A nanobody against a DUF86 domain-containing protein

The surface that this nanobody covered was a short loop and the helices beside it, where acidic side chains lay around a hydrophobic patch. It belonged to a DUF86 domain-containing protein from Faecalibacillus intestinalis. All structures and binding outcomes here were computed, not measured.

The target sequence was: MKKIINDDKVLYKMVEYIKDVKEYTFDCNKEEFLEDKKTQDATVKKIELLGEMVSRLSDGFKLEHNEIQWREIKGLRNVAVHQYDSVSMEDIWDMVQEDVPTLNSALCKILEQEYEYDMRECK

The starting nanobody was: QVQLVESGGGVVQTGDSLMLSCTVSGHTSSIYAAGWFRQTPRKQREFVAAITVSSGDTIYGNSVKGRFTVSRDNAKNMVYLRMNSLKPEDTAVYFCAVTERMVMVLTLPERYKYWGQGTQVTVSS

Predicted starting complex, target first:
């Protein structure tokens, strides 16, 4: 039996990690985030997991959806290693507010349109 | 500050080709990608094409894939949109835009920070 690459299940897991990021940061502003180390660490962990998921996607899927910057997202798996020399918590906050929602919408659209998932709660 | 000026628009016939140019000036060293969008009255801006600065990767909207080509000239800070096999449905104001930092999805107009004033393309039947 040949191993089947389940791109839809990888995408769904990425959406779940994004949901966690949204929940961790829902009720805080930037200043509160910058002073809350527990929330910072939890958020960074989920962002790294999101980046690790990219490696599990098939190459054909990534080429078909090249509007999503897969290489850049995969790079997020190392964000904690670089927190003190190249990536600030302000950068993480900006990404969570500005980019993560756009990725979430793109992933949910693919899951709904190509795989017929019920993503009614996806924003 | 980044400033964008589109040129090359005009009135053409169905089946014609046209090339739009976008001159990018100012503090251009931080630009991640350049994109083309278009808008007709009463509709949201539609993604047309984008190109990343460092890798030169290109992305196309489904309605233009195979007919349009985005390219750039780094030495001149120019971005181009070659439009072949034009249809009346391609009639719109075309905008050049850039984003300054990496973004995860390049098709979304809200992620582009600087915009040109637009150039009109009209395709007659």
């Amino acid at each position: 039996m040949k191993k089947i690459i389940n791109d839809d299940k990888v995408l769904y897991k990425m959406v779940e990690y994004i949901k966690d990021v949204k929940e961790y940061t829902f009720d805080c502003n930037k200043e509160e985030f910058l002073e809350d180390k527990k929330t910072q660490d939890a958020t960074v962990k989920k962002i790294e997991l999101l980046g690790e998921m990219v490696s599990r996607l098939s190459d054909g899927f990534k080429l078909e959806h090249n509007e999503i910057q897969w290489r850049e997202i995969k790079g997020l798996r190392n964000v904690a290693v670089h927190q003190y020399d190249s990536v600030s918590m302000e950068d993480i906050w900006d990404m969570v507010q500005e980019d993560v929602p756009t990725l979430n919408s793109a992933l949910c659209k693919i899951l709904e349109q190509e795989y017929e998932y019920d993503m009614r709660e996806c924003k | 500050q980044v400033q964008l000026v589109e040129s090359g628009g005009g009135v053409v016939q169905t089946g014609d080709s046209l090339m739009l140019s976008c001159t990018v000036s100012g503090h251009t060293s931080s630009i991640y990608a350049a994109g083309w969008f278009r808008q007709t009255p009463r509709k949201q801006r539609e993604f047309v094409a984008a190109i990343t600065v460092s890798s030169g990767d290109t992305i196309y909207g489904n309605s233009v894939k195979g007919r349009f080509t985005v390219s750039r000239d780094n030495a001149k800070n120019m971005v181009y949109l070659r439009m072949n096999s034009l249809k009346p449905e391609d009639t719109a104001v075309y905008f050049c835009a850039v984003t300054e930092r990496m973004v995860m999805v390049l098709t979304l107009p809200e992620r582009y920070k600087y915009w040109g004033q637009g150039t009109q393309v009209t395709v007659s039947s």

Numbering ran sequentially along each chain, without an antibody scheme. Every replacement was in the binder, and every contact partner named was in the target.

We began with R101K/R111E in CDR3. R101 formed a salt bridge with E98, while R111 bridged to E98 and D99 and touched T102. In this variant, predicted recognition of the target was poorer than at the start. No reliable pose emerged, but a shorter cation and an added negative charge may have suited those acids less well.

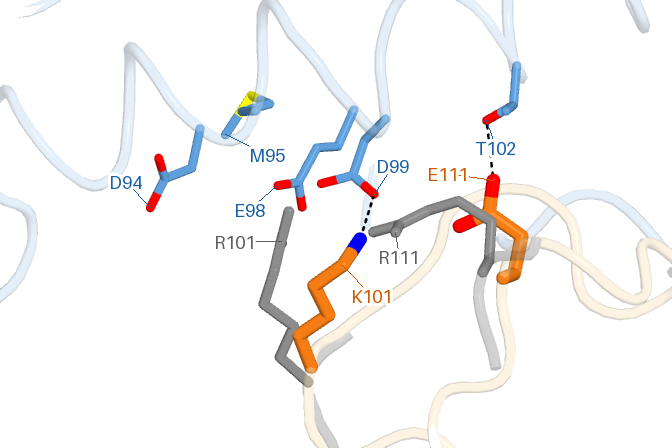
R101K/R111E is shown near target E98, D99 and T102, with old side chains gray, new ones orange and target residues blue. These views use one predicted model apiece and draw its polar contacts as dashes; some don't hold up in repeat predictions, and the text doesn't count them.

Round two tried Y32S/L106S. Y32, in CDR1, hydrogen-bonded to Q69 and lay against E72. L106, in CDR3, paired its backbone with that of E67 and rested on Q69. Modelled recognition was far poorer. The binder could not be placed with confidence, and the small serines probably gave up useful packing.

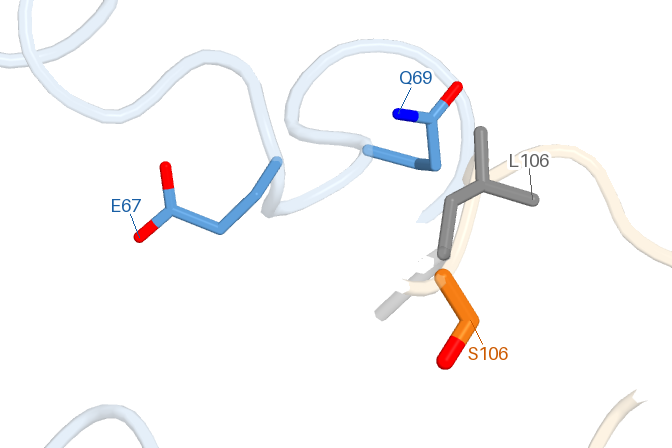
L106S is shown by target E67 and Q69, with the variant laid onto the earlier pose.

Next came T52S/T107V. T52, in CDR2, only grazed Q69, and T107, in CDR3, leaned on E67. In short, binding was likely worse. There was no dependable structure, and the old contacts did not explain the loss.

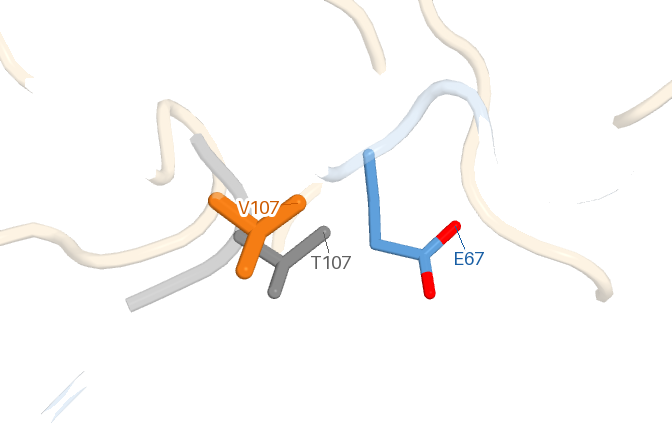
T107V is shown beside target E67.

Round four, L106S/R111K, changed the leucine on E67 and Q69 and the arginine bridging to E98 and D99. The binder ended up with far worse predicted binding. Its pose was uncertain. Serine at 106 had now appeared in two large losses, which cast suspicion on it without isolating it.

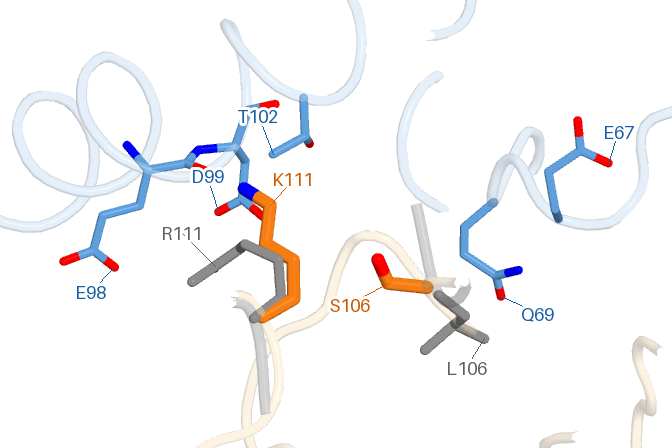
L106S/R111K is overlaid on the earlier pose, near target E67, Q69, E98 and D99.

Round five brought T58Q/T107N. T58, in CDR2, made a backbone hydrogen bond to N66, and T107 touched E67. The variant showed far better computed binding and became the best design so far. Q58 and N107 kept those same contacts. Elsewhere, Y32 gained packing against Q69, M104 lost its hydrogen bond to D99 and its contact with V100, and V105 left T102. These shifts did not readily explain so large a gain, and both replacements were carried forward.

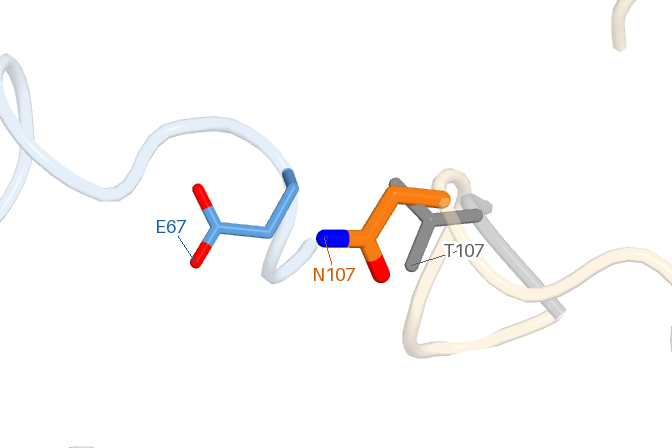
T107N is shown against target E67.

On that background came I59F/M104Y. I59, in CDR2, lay against N66 and E67. M104, in CDR3, paired backbones with Q69 and nestled among I73, M95, D99 and L103. The pair likely made a far looser binder than the best design so far. F59 traded E67 for Q69, and Q58 lost its bond to N66. Y104 reached E72 and L76 but left M95 and L103. Either ring could have unsettled the fit.

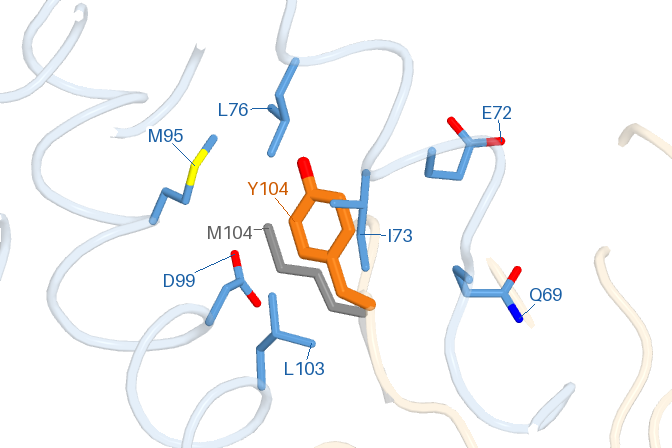
M104Y is shown among target E72, I73, L76, M95 and L103.

Round seven, I59L/M104A, revisited the isoleucine on N66 and E67 and the methionine in the hydrophobic patch. Predicted recognition fell far below that of the best design so far. No trustworthy pose resulted, though alanine was presumably too short to reach across the patch.

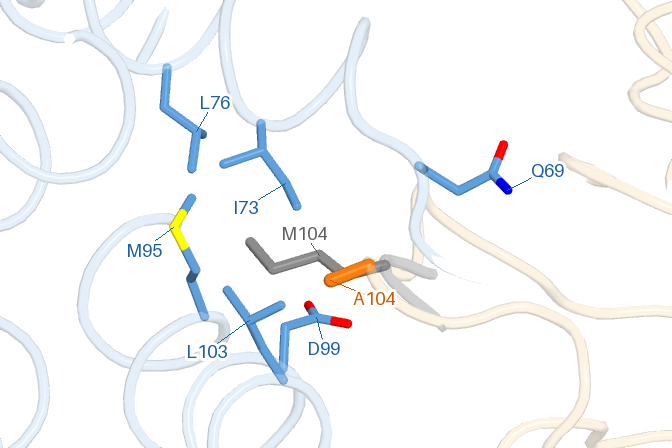
M104A is shown facing target I73, L76, M95 and L103.

Round eight tried Q58E/R111Q. Q58 held the backbone bond to N66, while R111 now lay against E98 and bridged to D99. Modelled recognition was better, and this became the best design so far. E58 kept the backbone bond, and Q111 packed against T102 and hydrogen-bonded to it. V105 regained T102 as L108 let go of it. The salt bridge at 111 thus seemed dispensable, although either replacement might have supplied the gain.

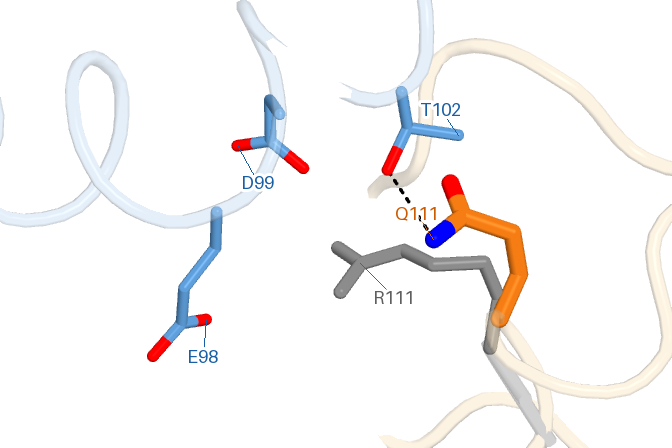
R111Q is shown near target E98, D99 and T102.

With E58, N107 and Q111 in place, we came to M102F/N107T. The binder's M102, in CDR3, rested on E72, and N107 on E67. The short version was likely far worse binding. Both new residues kept those partners, and L108 regained T102, but Y32 lost a hydrogen bond to E72. The ring may have disturbed that bond, or restoring threonine may have undone part of the earlier gain.

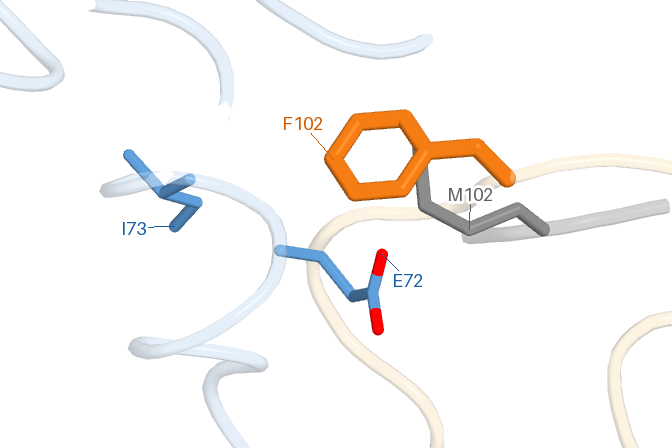
M102F is shown beside target E72 and I73.

Round ten, M102Q/V105K, replaced the methionine on E72 and the CDR3 valine that touched T102 and A106. The binder ended up binding far worse in the prediction. No pose was convincing, but a long, charged lysine plausibly fitted badly where a compact, nonpolar valine had sat.

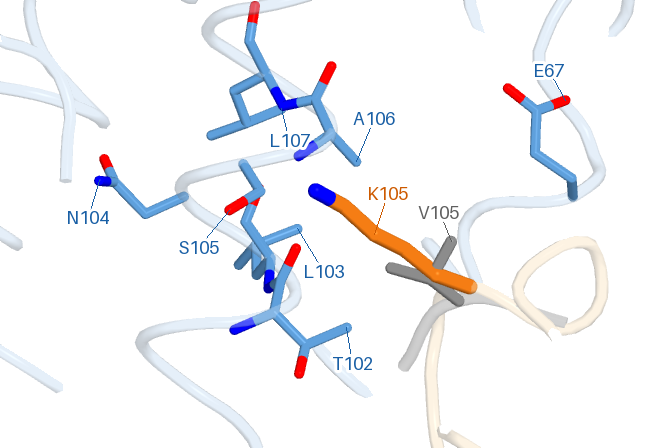
V105K is overlaid on the earlier pose, near target T102, L103 and A106.

Then came M104A/V105I, changing the methionine among I73, M95 and L103 and the valine on T102 and A106. The variant showed far poorer computed binding. Its placement was unresolved, as with the earlier alanine, strengthening the inference that 104 needed bulk.

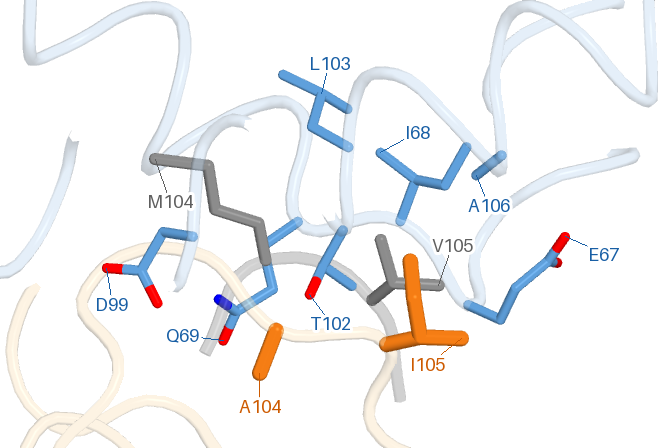
M104A/V105I is shown near target Q69, T102, L103 and A106.

Round twelve was R101H/N107H. R101 by now bridged to both E98 and D99, and N107 touched E67. These histidines likely made the binder far looser. There was no reliable structure to inspect, but histidine, shorter and mostly neutral, would be a weak substitute for arginine between two acids.

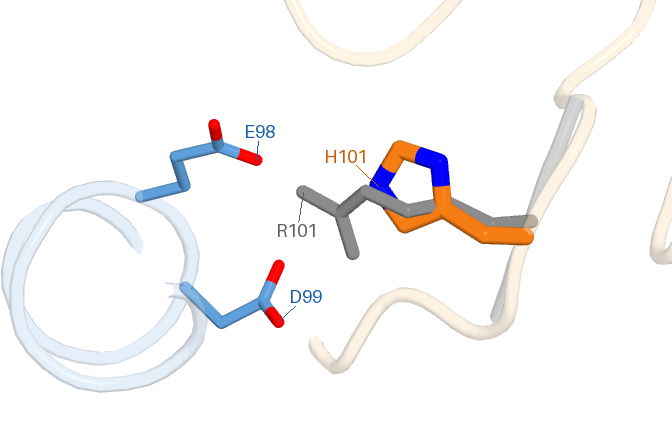
R101H is shown opposite target E98 and D99.

Round thirteen, M104F/V105L, returned to the methionine in the hydrophobic patch and the valine on T102 and A106. Predicted recognition was far poorer than in the best design so far. F104 kept the methionine's partners and added E72 and L76. L105 left T102 and spread onto E67, I68 and L103, while Y32 lost its bond to Q69 and Q111 came away from T102. Enlarging both neighbours at once may have displaced the contacts around them.

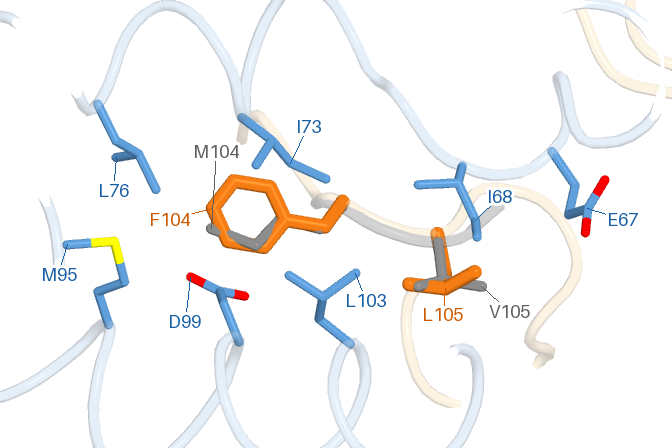
M104F/V105L is shown among target I68, I73, L76, M95 and L103.

Next was T52A/V105I, at the threonine that brushed Q69 and the valine against T102 and A106. Modelled recognition was poorer. A52 still hardly reached Q69, and I105 added I68 and L103. However, D57 lost its salt bridge with R71, M104 its contact with M95, and Q111 its hydrogen bond to T102. Extra bulk at 105 again seemed to cost contacts elsewhere.

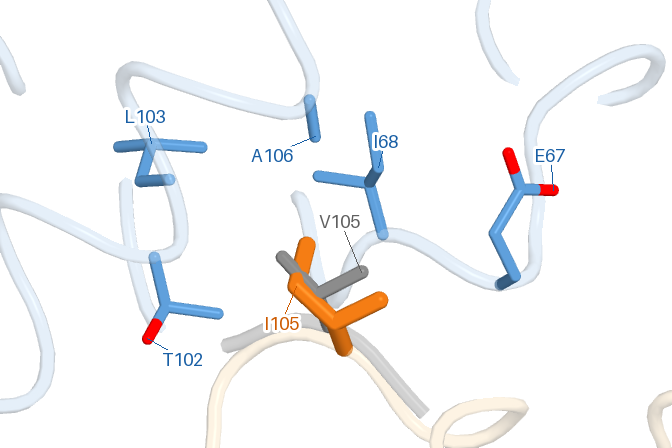
V105I is shown near target I68, T102, L103 and A106.

Round fifteen tried M102N/L106T, where methionine touched E72 and leucine lay along E67 and Q69. In brief, there was likely no real change in binding, and the pair was not kept. Both residues preserved the old contacts, with N102 adding a hydrogen bond to E72 and T106 one to the backbone of E67. M104 reached L76, but D57 lost its bridge to R71, so gains and losses may have cancelled.

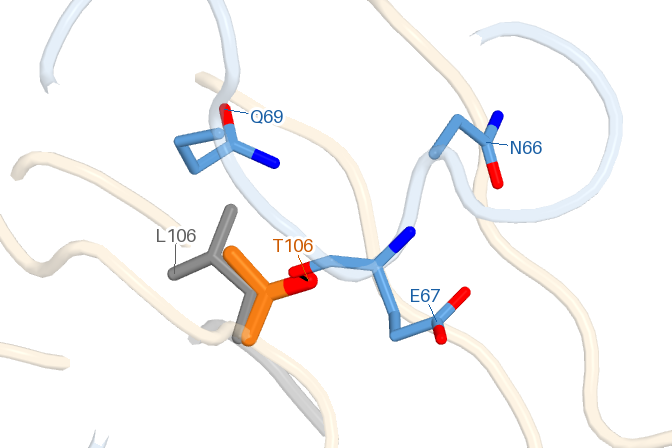
L106T is shown alongside target N66, E67 and Q69.

Round sixteen, M102H/V105T, again changed the methionine on E72 and the valine on T102 and A106. The binder ended up with worse expected binding. H102 lay against E72 and hydrogen-bonded to it, but T105 only skimmed its surroundings. Threonine resembles valine in shape, so its polar hydroxyl may have weakened the packing.

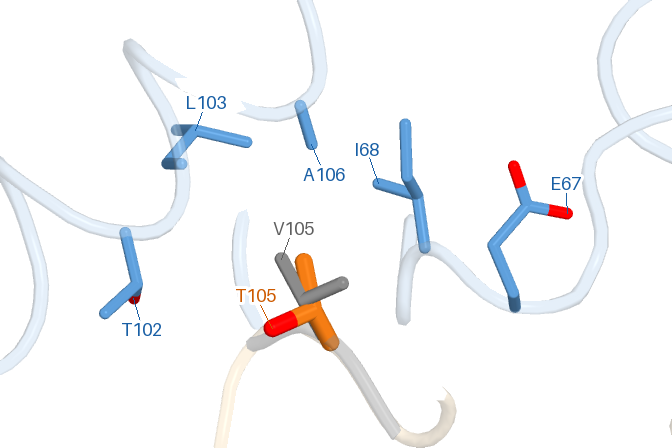
V105T is shown near target E67, I68, T102 and A106.

Round seventeen brought M102P/M104F, replacing the methionine on E72 and the one among I73, M95, D99 and L103. The variant showed better predicted binding and was kept. P102 stayed on E72, and F104 retained the backbone bond to Q69 while extending its packing to E72 and L76, although Q111 lost its hydrogen bond to T102. The ring probably filled the patch well with valine still beside it, and proline may have steadied the loop, but neither was tested alone.

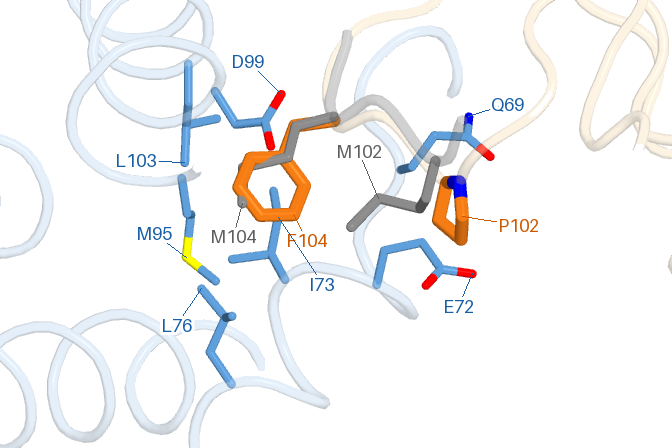
M102P/M104F is shown with target E72, I73, L76, M95 and L103.

That was the best design overall. It carried T58E/M102P/M104F/T107N/R111Q and was predicted to bind far better than the start, with a confidently modelled interface.

Its sequence was: QVQLVESGGGVVQTGDSLMLSCTVSGHTSSIYAAGWFRQTPRKQREFVAAITVSSGDEIYGNSVKGRFTVSRDNAKNMVYLRMNSLKPEDTAVYFCAVTERPVFVLNLPEQYKYWGQGTQVTVSS

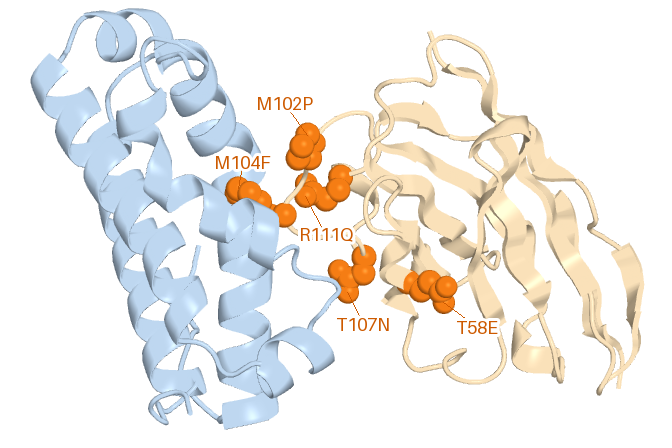
The final complex is shown with the target pale blue, the binder pale orange and the changed side chains as orange spheres.

So what did this target want? The predictions favored an interface carried by CDR3, with the backbones of binder positions 104 and 106 bonded to Q69 and E67 in the target's loop. They favored a large hydrophobic side chain at 104, a compact valine at 105, and arginine at 101 facing E98 and D99. Around that core, the binder's Y32 hydrogen-bonded to Q69 and E72, E58 and I59 held the loop at N66, P102 rested on E72, and the neutral amides N107 and Q111 met E67 and T102. Leucine served at 106, and threonine appeared tolerable.

Because replacements came in pairs, the warnings remained inferences. The predictions disfavored designs with alanine at 104 or serine at 106, with a larger or more polar residue at 105, or without arginine at 101. Added contacts tended to disappoint when established ones were lost around them.